# Tuning a helical minibinder against a MerR family regulator

The starting design was a 66-residue minibinder that laid its two helices across a MerR family transcriptional regulator from Ligilactobacillus equi.

Target sequence: MESMSKGDFILEKNPTFSIVENLNISIGDISDLTKVSPRQLRYWEEKGYIHPQKCSHESKQRKYSLYTLIKVFHVKQFLDEGFTLKVAVQKAEEKKQKRMAIGSFFKERAEVEVITLADQSYQIDFGLSDDGEYQVLGIVNQTGVSLKVLPRQEN

Starting binder sequence: SKREKIKELLKLLLEFLEMMDEIADKLEKVKDEDDSEEYAKLFKELVRMYEKQDRIKSQLVELQKE

Computed backbone of the complex, before any changes:
């Protein structure tokens, strides 16, 4: 069975993202930035909720990725909302995946733009369909939000 | 220092993530109120936050090369 890569691996197409993923952040810096104590961070690592970077180090100090920092940040937010640690971790991972997908969408679609059409009516331009034949537009007005797919306009 | 500059950019990134969360929450509430002008404004702001996030990531890449 041939395994096909899904669009979930958009990361390969973005060298900037790959380089930032290798950014090494100390436990002390994560603690300062997120207000999660180093003791809590080590406990989360012990439970398997976060992982240190696997990279060659001159020192034996653990380092963490940007995505671990973001995960810790969101876990802290959900804990502050009253969720248990296990649930907070699940929610943080889901939020991260969703945000990454949306960000990749906006980057791939170049110019998502909101245009005023008339009083209380707005158009969101999502760009062209993959085959290039249709323009995808969002219409936001007093009756709600709707989607229009129109033939590509030649200007 | 390089480390301190990176830490400041990471702090800024987290602040943008927090703003994006707030915008998303407001979008949900405004959708229920049928306020199309506010919805469009918030959506535009959300797109702008994603762009700023990418700019910060690019700056982090530049600093990492130093």
């Amino acid at each position: 069975m041939e395994s096909m890569s899904k669009g979930d691996f958009i990361l390969e197409k973005n060298p900037t993202f790959s380089i930032v993923e290798n950014l090494n952040i100390s436990i002390g810096d994560i603690s300062d930035l997120t207000k999660v104590s180093p003791r809590q961070l080590r406990y989360w690592e012990e439970k398997g909720y976060i992982h240190p970077q696997k990279c060659s180090h001159e020192s034996k100090q653990r380092k963490y990725s940007l995505y671990t920092l973001i995960k810790v940040f969101h876990v802290k937010q959900f804990l502050d909302e009253g969720f248990t640690l296990k649930v907070a971790v699940q929610k943080a991972e889901e939020k991260k995946q969703k945000r990454m997908a949306i960000g990749s969408f906006f980057k791939e679609r170049a110019e998502v733009e909101v245009i005023t059409l008339a009083d209380q009516s707005y158009q969101i331009d999502f760009g062209l369909s993959d085959d290039g034949e249709y323009q995808v537009l969002g219409i936001v007005n007093q009756t709600g939000v709707s989607l229009k797919v129109l033939p590509r306009q030649e200007n | 220092s390089k480390r301190e500059k990176i830490k400041e950019l990471l702090k800024l990134l987290l602040e943008f993530l927090e703003m994006m969360d707030e915008i998303a929450d407001k979008l949900e509430k405004v959708k229920d109120e049928d306020d199309s002008e506010e919805y469009a404004k918030l959506f535009k702001e959300l797109v702008r936050m994603y762009e700023k996030q990418d700019r910060i990531k690019s700056q982090l890449v530049e600093l990492q090369k130093e």

On binder helix 1, L10, L13, L14 and L17 covered a hydrophobic patch that included target I25, L33, L66, L69, I70 and F73. On either side, binder K7 paired with target D29 and D32, and binder D21 with target K95 and R99. On helix 2, binder F43, V47 and Y50 gathered around target F106.

All structures and binding outcomes here were computed, and none was measured. Each trial applied several changes together to the best design so far, called the baseline.

## The patches around target L69 and F106

Trial 1 made K7→I, A40→L and V47→Y. K7 had paired with target D29 and D32, A40 had touched target Y122, and V47 target F106. Predicted affinity diminished versus the baseline. I7 still touched target D29, L40 met target V140 and V145, and Y47 stayed on target F106. Lost charge pairing or extra bulk at binder position 40 may have contributed.

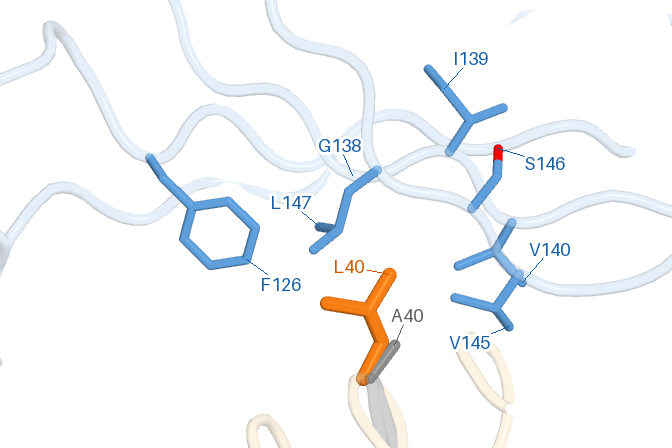
A40→L near target F126, V140 and V145, with the old side chain gray, the new one orange and target residues blue. Dashes in these pictures mark polar contacts in a single prediction; the text goes by what most predictions agree on, which may be fewer bonds.

Trial 2 combined K7→T, K11→V and F43→I. The lysines had lain against target L33, K7 also pairing with target D29 and D32, and F43 had rested on target F106 and I124. Modelled affinity turned out much lower. No reliable binding pose emerged, so contacts could not explain the drop.

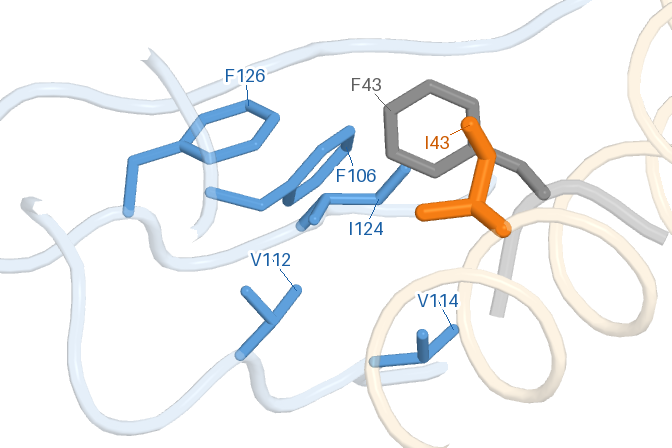
F43→I beside target F106, I124 and F126.

Trial 3 introduced L10→F, V47→Y, Y50→W and V61→E. On the target, L10 had touched L23, I25, L33 and L69; V47 had touched F106; Y50 had spanned R99 to F106; and V61 had met I19 and V20. Under these changes, predicted affinity moved upward, and all four entered the baseline. F10 lay on target I25, L66 and L69, Y47 added target V112, W50 reached target K107, and E61 met target L23. Larger aromatic side chains plausibly filled the hydrophobic patches better, though no single change could be credited.

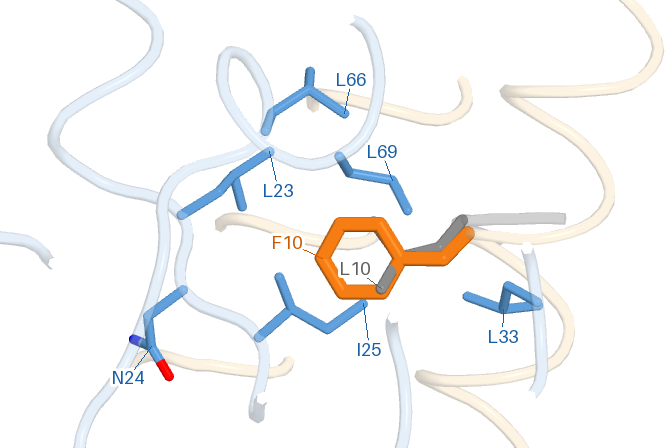
L10→F among target I25, L33, L66 and L69.

## The target's strands and neighboring helix

Trial 4 made A24→I, K44→I and D54→Q. A24 had grazed target R99, K44 had grazed target V114, and D54 had formed a salt bridge with target K107. Predicted affinity improved, and this design became the baseline. I24 settled against target I102 and I44 against target V114 and I124, while Q54 had no lasting partner. The added hydrophobic packing probably outweighed the lost salt bridge, since exposed charge pairs must compete with water.

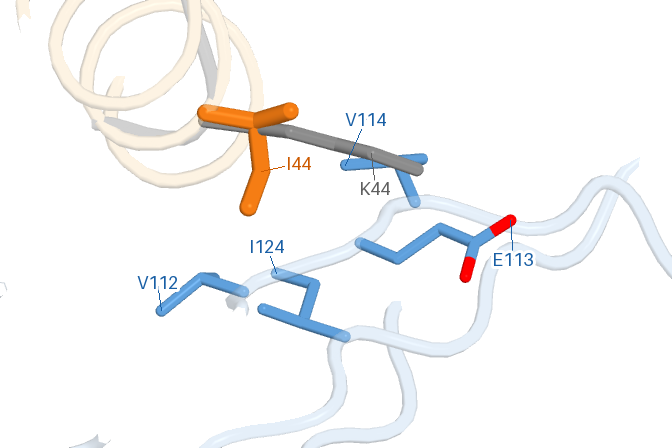
K44→I beside target V112, V114 and I124.

Trial 5 tried K7→I, A40→L and K57→L. K7 had paired with target D29 and D32, A40 had brushed target I124 and V140, and K57 had rested on target L66. Computed affinity turned out lower. L40 reached target F126, V140 and V145, L57 moved to target I19, and I7 made no salt bridges. The first two changes had also appeared in trial 1, casting suspicion on that pair without separating them.

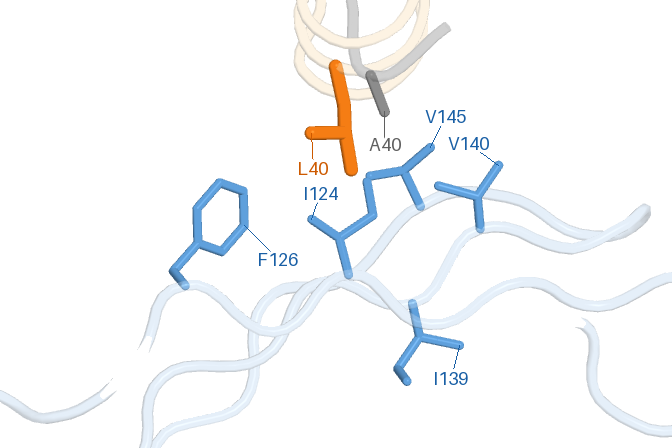
A40→L near target I124, F126, V140 and V145.

## The helical face from target I25 to R99

Trial 6 combined L14→F, D21→E, E28→D and L46→F. Their target partners had been L69 and F73 for L14, H74 and R99 for D21, K98 for E28, and I102 and F106 for L46. Predicted affinity moved sharply downward. In a shifted pose, F14 met target I70, F73 and H74, and F46 kept the old partners, but E21 and D28 made no salt bridges. Keeping the charges was perhaps insufficient once side-chain reach and nearby bulk changed.

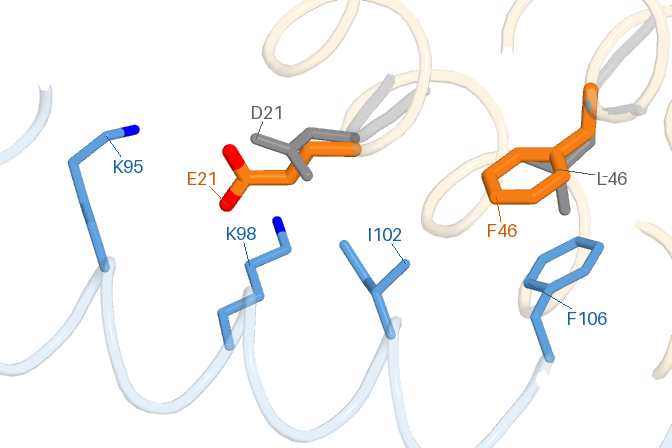
D21→E and L46→F with target K95, K98, I102 and F106.

Trial 7 made F10→L, D21→T and E61→N. F10 had covered target I25, L66 and L69, D21 had bonded with target H74 and R99, and E61 had hydrogen-bonded to target N22. Expected affinity diminished. The binder shifted: L10 missed target L66, T21 simply leaned on target K95, and N61 made only glancing contact. Both reduced packing and lost polar bonds could have mattered.

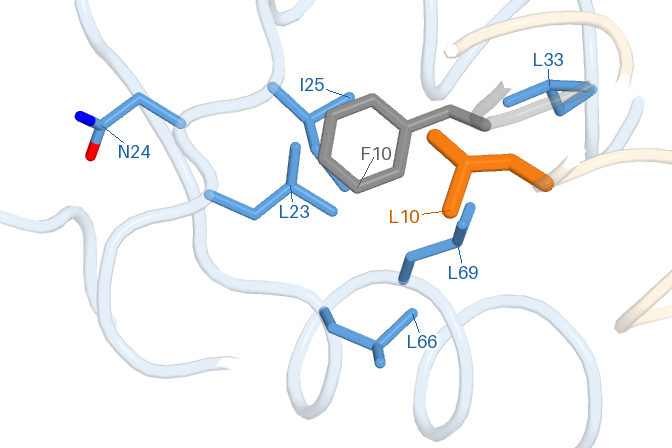
F10→L among target I25, L33, L66 and L69.

Trial 8 introduced L17→R, D21→E, I44→V and L46→N. On the target, L17 had touched I70, F73, H74 and R99; D21 had engaged H74 and R99; I44 had met V114 and I124; and L46 had covered I102 and F106. Modelled affinity turned out far lower. Although E21 paired with target K95 and R99, R17 placed a positive charge near that same arginine, and V44 and N46 largely lost contact. Repulsion and poorer packing were likely causes.

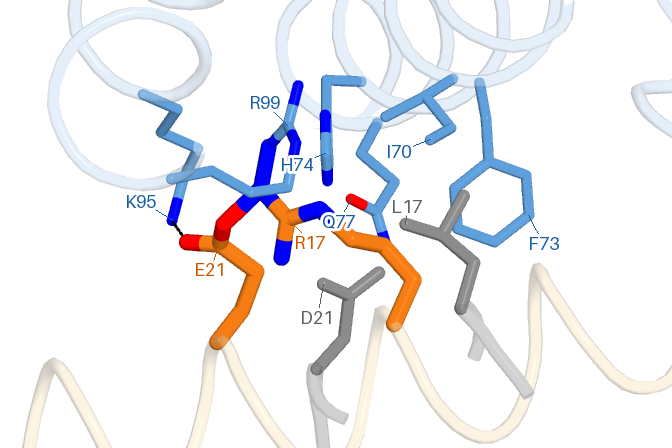
L17→R and D21→E near target I70, H74, K95 and R99.

Trial 9 tried F10→N, E18→L, W50→Y and K57→H. F10 had occupied the patch around target L69, E18 had touched target F73, W50 target G103, F106 and K107, and K57 target L66. Under this set, predicted affinity fell steeply. The pose moved, with N10 touching only target L23 and Y50 missing target K107. A small polar amide probably suited the hydrophobic patch poorly.

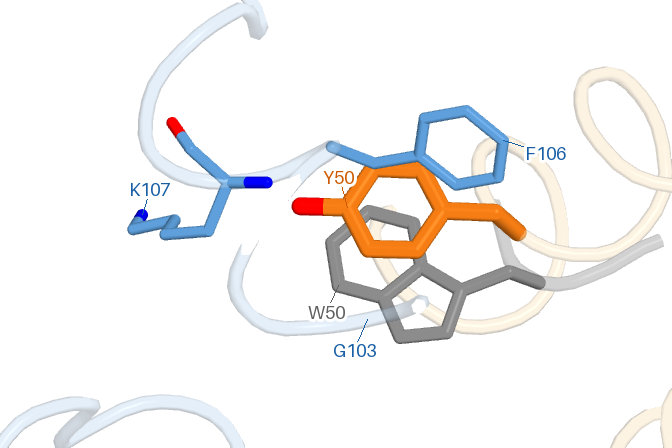
W50→Y against target G103, F106 and K107.

Trial 10 combined L17→Q, D25→W, I44→M and L60→I. L17 had sat among target I70, F73, H74 and R99, I44 on target V114 and I124, and L60 on target L23; binder D25 had no regular partner. Computed affinity diminished. Q17 kept only target I70, M44 moved toward target F126 and V145, I60 stayed on target L23, and W25 gained nothing. Thinner packing at position 17 or the relocation at 44 may have been responsible.

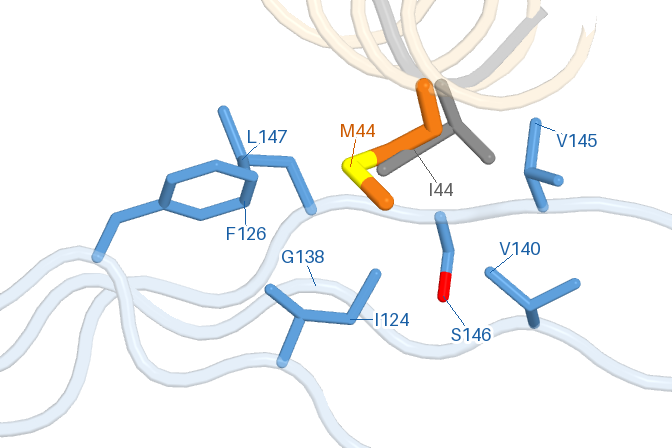
I44→M near target I124, F126, G138 and V145.

## The hydrophobic center and its rims

Trial 11 made L14→H, E18→D, A40→F and Q64→L. L14 had touched target L69 and F73, E18 target F73, and A40, lightly, target I124 and V140. Q64 had hydrogen-bonded to the backbone of target N24. Predicted affinity turned out much lower. F40 met target V140 and V145, but the binder shifted, H14 lost target L69, and binder F10 left target I25 and L66. Polarity at position 14 or bulk at 40 may have unseated helix 1.

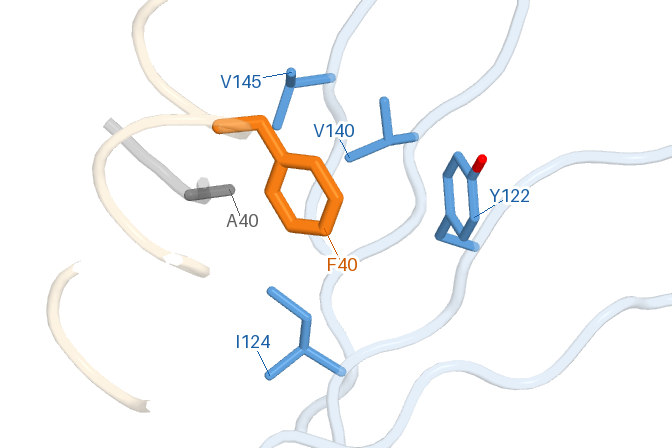
A40→F beside target Y122, I124, V140 and V145.

Trial 12 introduced K11→P, A40→Y and L46→I. K11 had leaned on target L33, A40 had skimmed target I124 and V140, and L46 had covered target I102 and F106. Expected affinity moved far downward. The binder could not be placed with confidence. Proline lacks the backbone hydrogen needed within a helix, so disruption of helix 1 was one plausible cause.

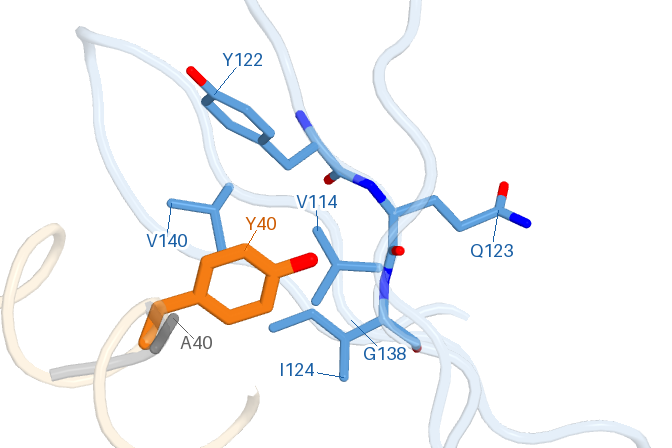
A40→Y overlaid on the baseline pose, near target Y122, I124 and V140.

Trial 13 tried L17→Y, E18→L, F43→S and L60→N. L17 and E18 had shared target F73, F43 had nestled against target F105, F106 and F126, and L60 had touched target L23. Predicted affinity diminished greatly. In an altered pose, Y17 met target L66, I70 and R99, S43 only grazed target V145, and N60 disengaged. Removing a ring from the aromatic cluster was probably costly.

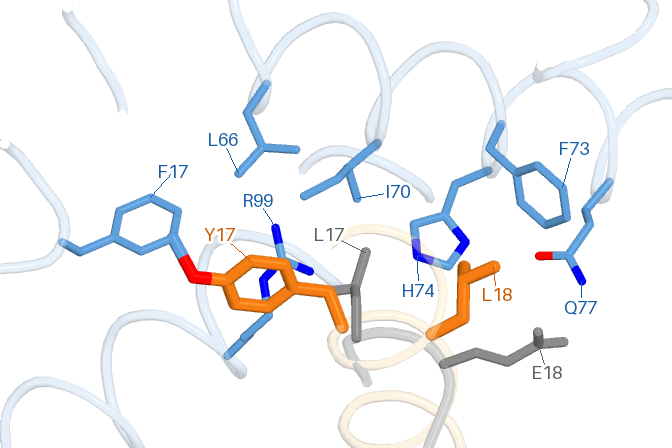
L17→Y and E18→L with target L66, I70, F73 and R99.

Trial 14 combined L14→F, A40→T, K41→R and E61→D. L14 had contacted target L69 and F73, A40 had brushed target I124 and V140, and E61 had engaged target N22 and L23; binder K41 had no stable partner. Modelled affinity turned out far lower, with no dependable pose to interpret. L14→F had also featured in trial 6, hinting that a ring fitted poorly there.

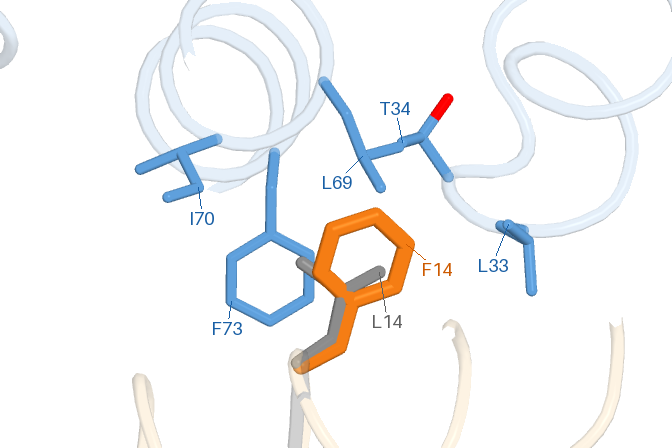
L14→F overlaid on the baseline pose, near target L33, L69 and F73.

Trial 15 made L14→I, E18→R, E28→D and L46→M. On the target, L14 had touched L69 and F73, E18 had touched F73, E28 had paired with K98, and L46 had met I102 and F106. Under these changes, computed affinity dropped sharply. Every replacement kept those partners, so the contacts did not explain the result.

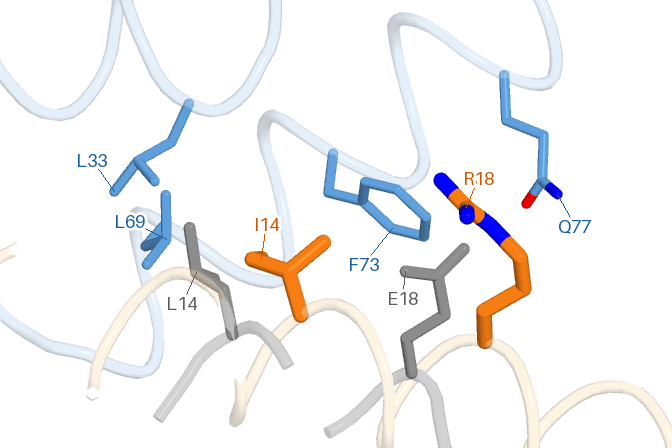
L14→I and E18→R beside target L69, F73 and Q77.

## The seats of the binder's aromatic rings

Trial 16 introduced F10→M, E45→K and Y47→G. F10 had rested on target I25, L66 and L69, and Y47 on target F106, E111 and V112; binder E45 had no consistent contact. Predicted affinity diminished greatly. The pose shifted, M10 touched much of the same patch but not target L66, and G47 scarcely reached target F106. Glycine likely both emptied a packing site and loosened helix 2.

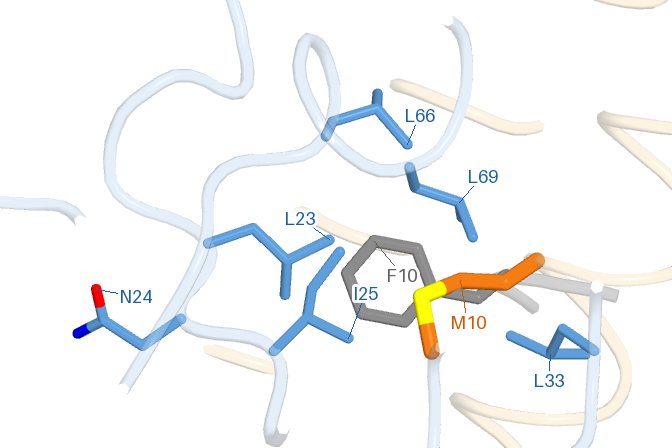
F10→M among target L23, I25, L33 and L69.

Trial 17 tried K41→V, L46→K and Y47→W. K41 had lacked a lasting partner, L46 had covered target I102 and F106, and Y47 target F106, E111 and V112. Expected affinity turned out much lower. K46 kept the same hydrophobic neighbors, while W47 retained only target F106. A charge against nonpolar surface was probably unfavorable, and the larger ring may have fitted less well.

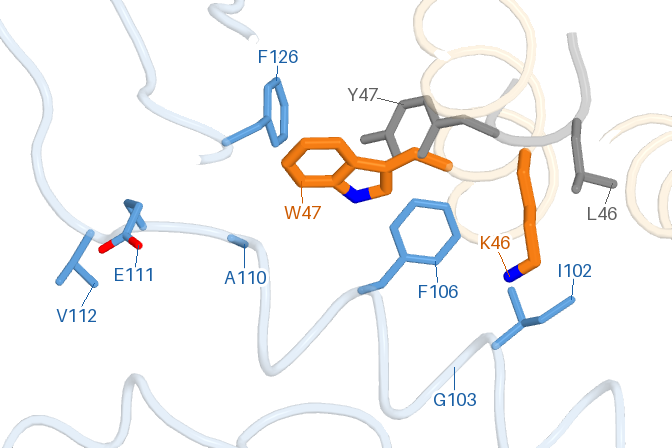
Y47→W and L46→K near target I102, F106, E111 and V112.

Trial 18 combined F10→S, E18→S, D21→I and S36→E. On the target, F10 had covered I25, L66 and L69; E18 had met F73; D21 had bonded with H74 and R99; and S36 had grazed V145. Predicted affinity moved steeply downward. No trustworthy pose was found, perhaps because helix 1 lost hydrophobic and charged anchors together.

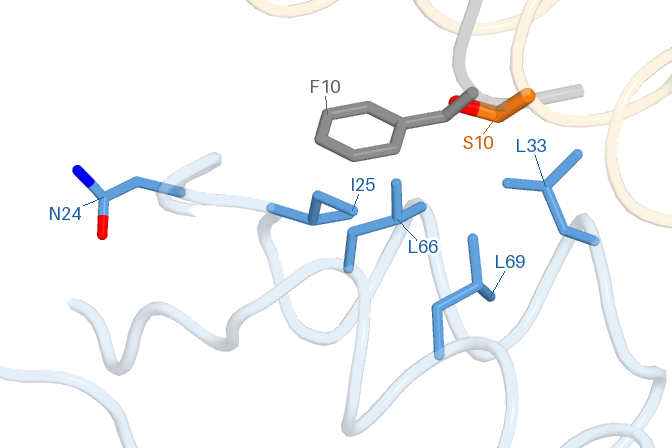
F10→S with target I25, L33, L66 and L69.

Trial 19 made K7→I, F10→Y and L17→V. K7 had paired with target D29 and D32, F10 had touched target I25, L66 and L69, and L17 target I70, F73, H74 and R99. Predicted affinity was roughly retained, and the baseline stayed in place. Y10 kept the ring's partners and added target L33, I7 gave up the salt bridges, and V17 lost target F73 and H74. Either gains offset losses, or the lost contacts mattered little.

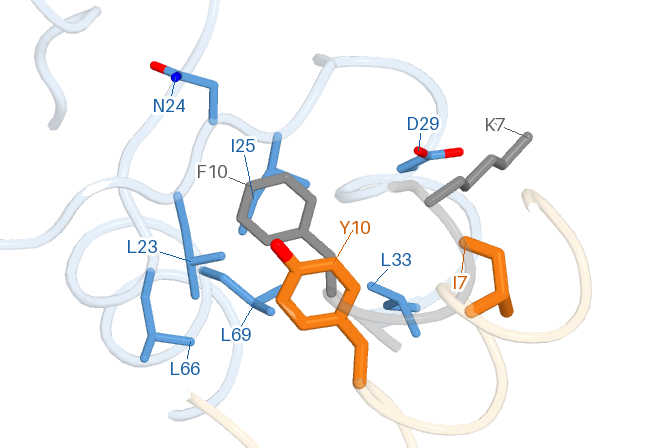
F10→Y and K7→I near target I25, D29, L33, L66 and L69.

## The interface as a whole

The best design came from trial 4 and was predicted to bind far better than the start. It carried L10→F, V47→Y, Y50→W and V61→E from trial 3, plus A24→I, K44→I and D54→Q.

Final binder sequence: SKREKIKELFKLLLEFLEMMDEIIDKLEKVKDEDDSEEYAKLFIELYRMWEKQQRIKSQLEELQKE

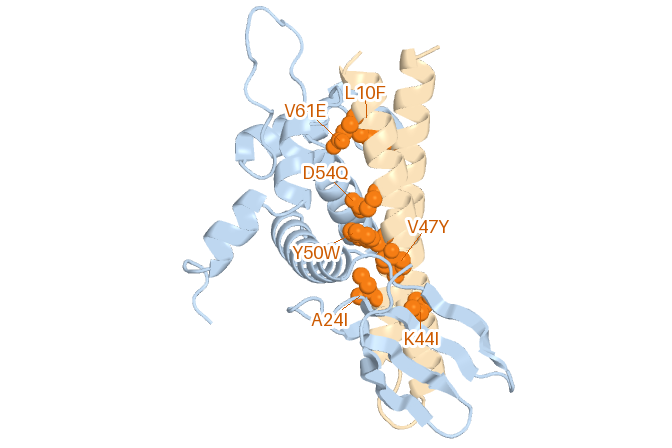
The final complex, with the target pale blue, the binder pale orange and side chains that differ from the start as orange spheres.

Because changes came in groups, preferences at single positions remained inferences. On binder helix 1, the predictions favored an aromatic ring at 10 against target I25, L66 and L69, leucine at 14, an aliphatic residue at 17, and isoleucine at 24 against target I102. On helix 2, they favored F43, L46, Y47 and W50 around target F106, with I44 on target V114 and I124. At the edges, they favored binder D21 facing target H74 and R99, E28 facing target K98, and E61 facing target N22. The salt bridges of binder K7 appeared more negotiable.

The predictions disfavored designs that put small polar residues or glycine in the aromatic seats, positive charge at binder positions 17 or 46, proline within helix 1, or larger residues in place of binder A40. Overall, they favored closely fitted hydrophobic side chains on two intact helices, bordered by complementary polar groups.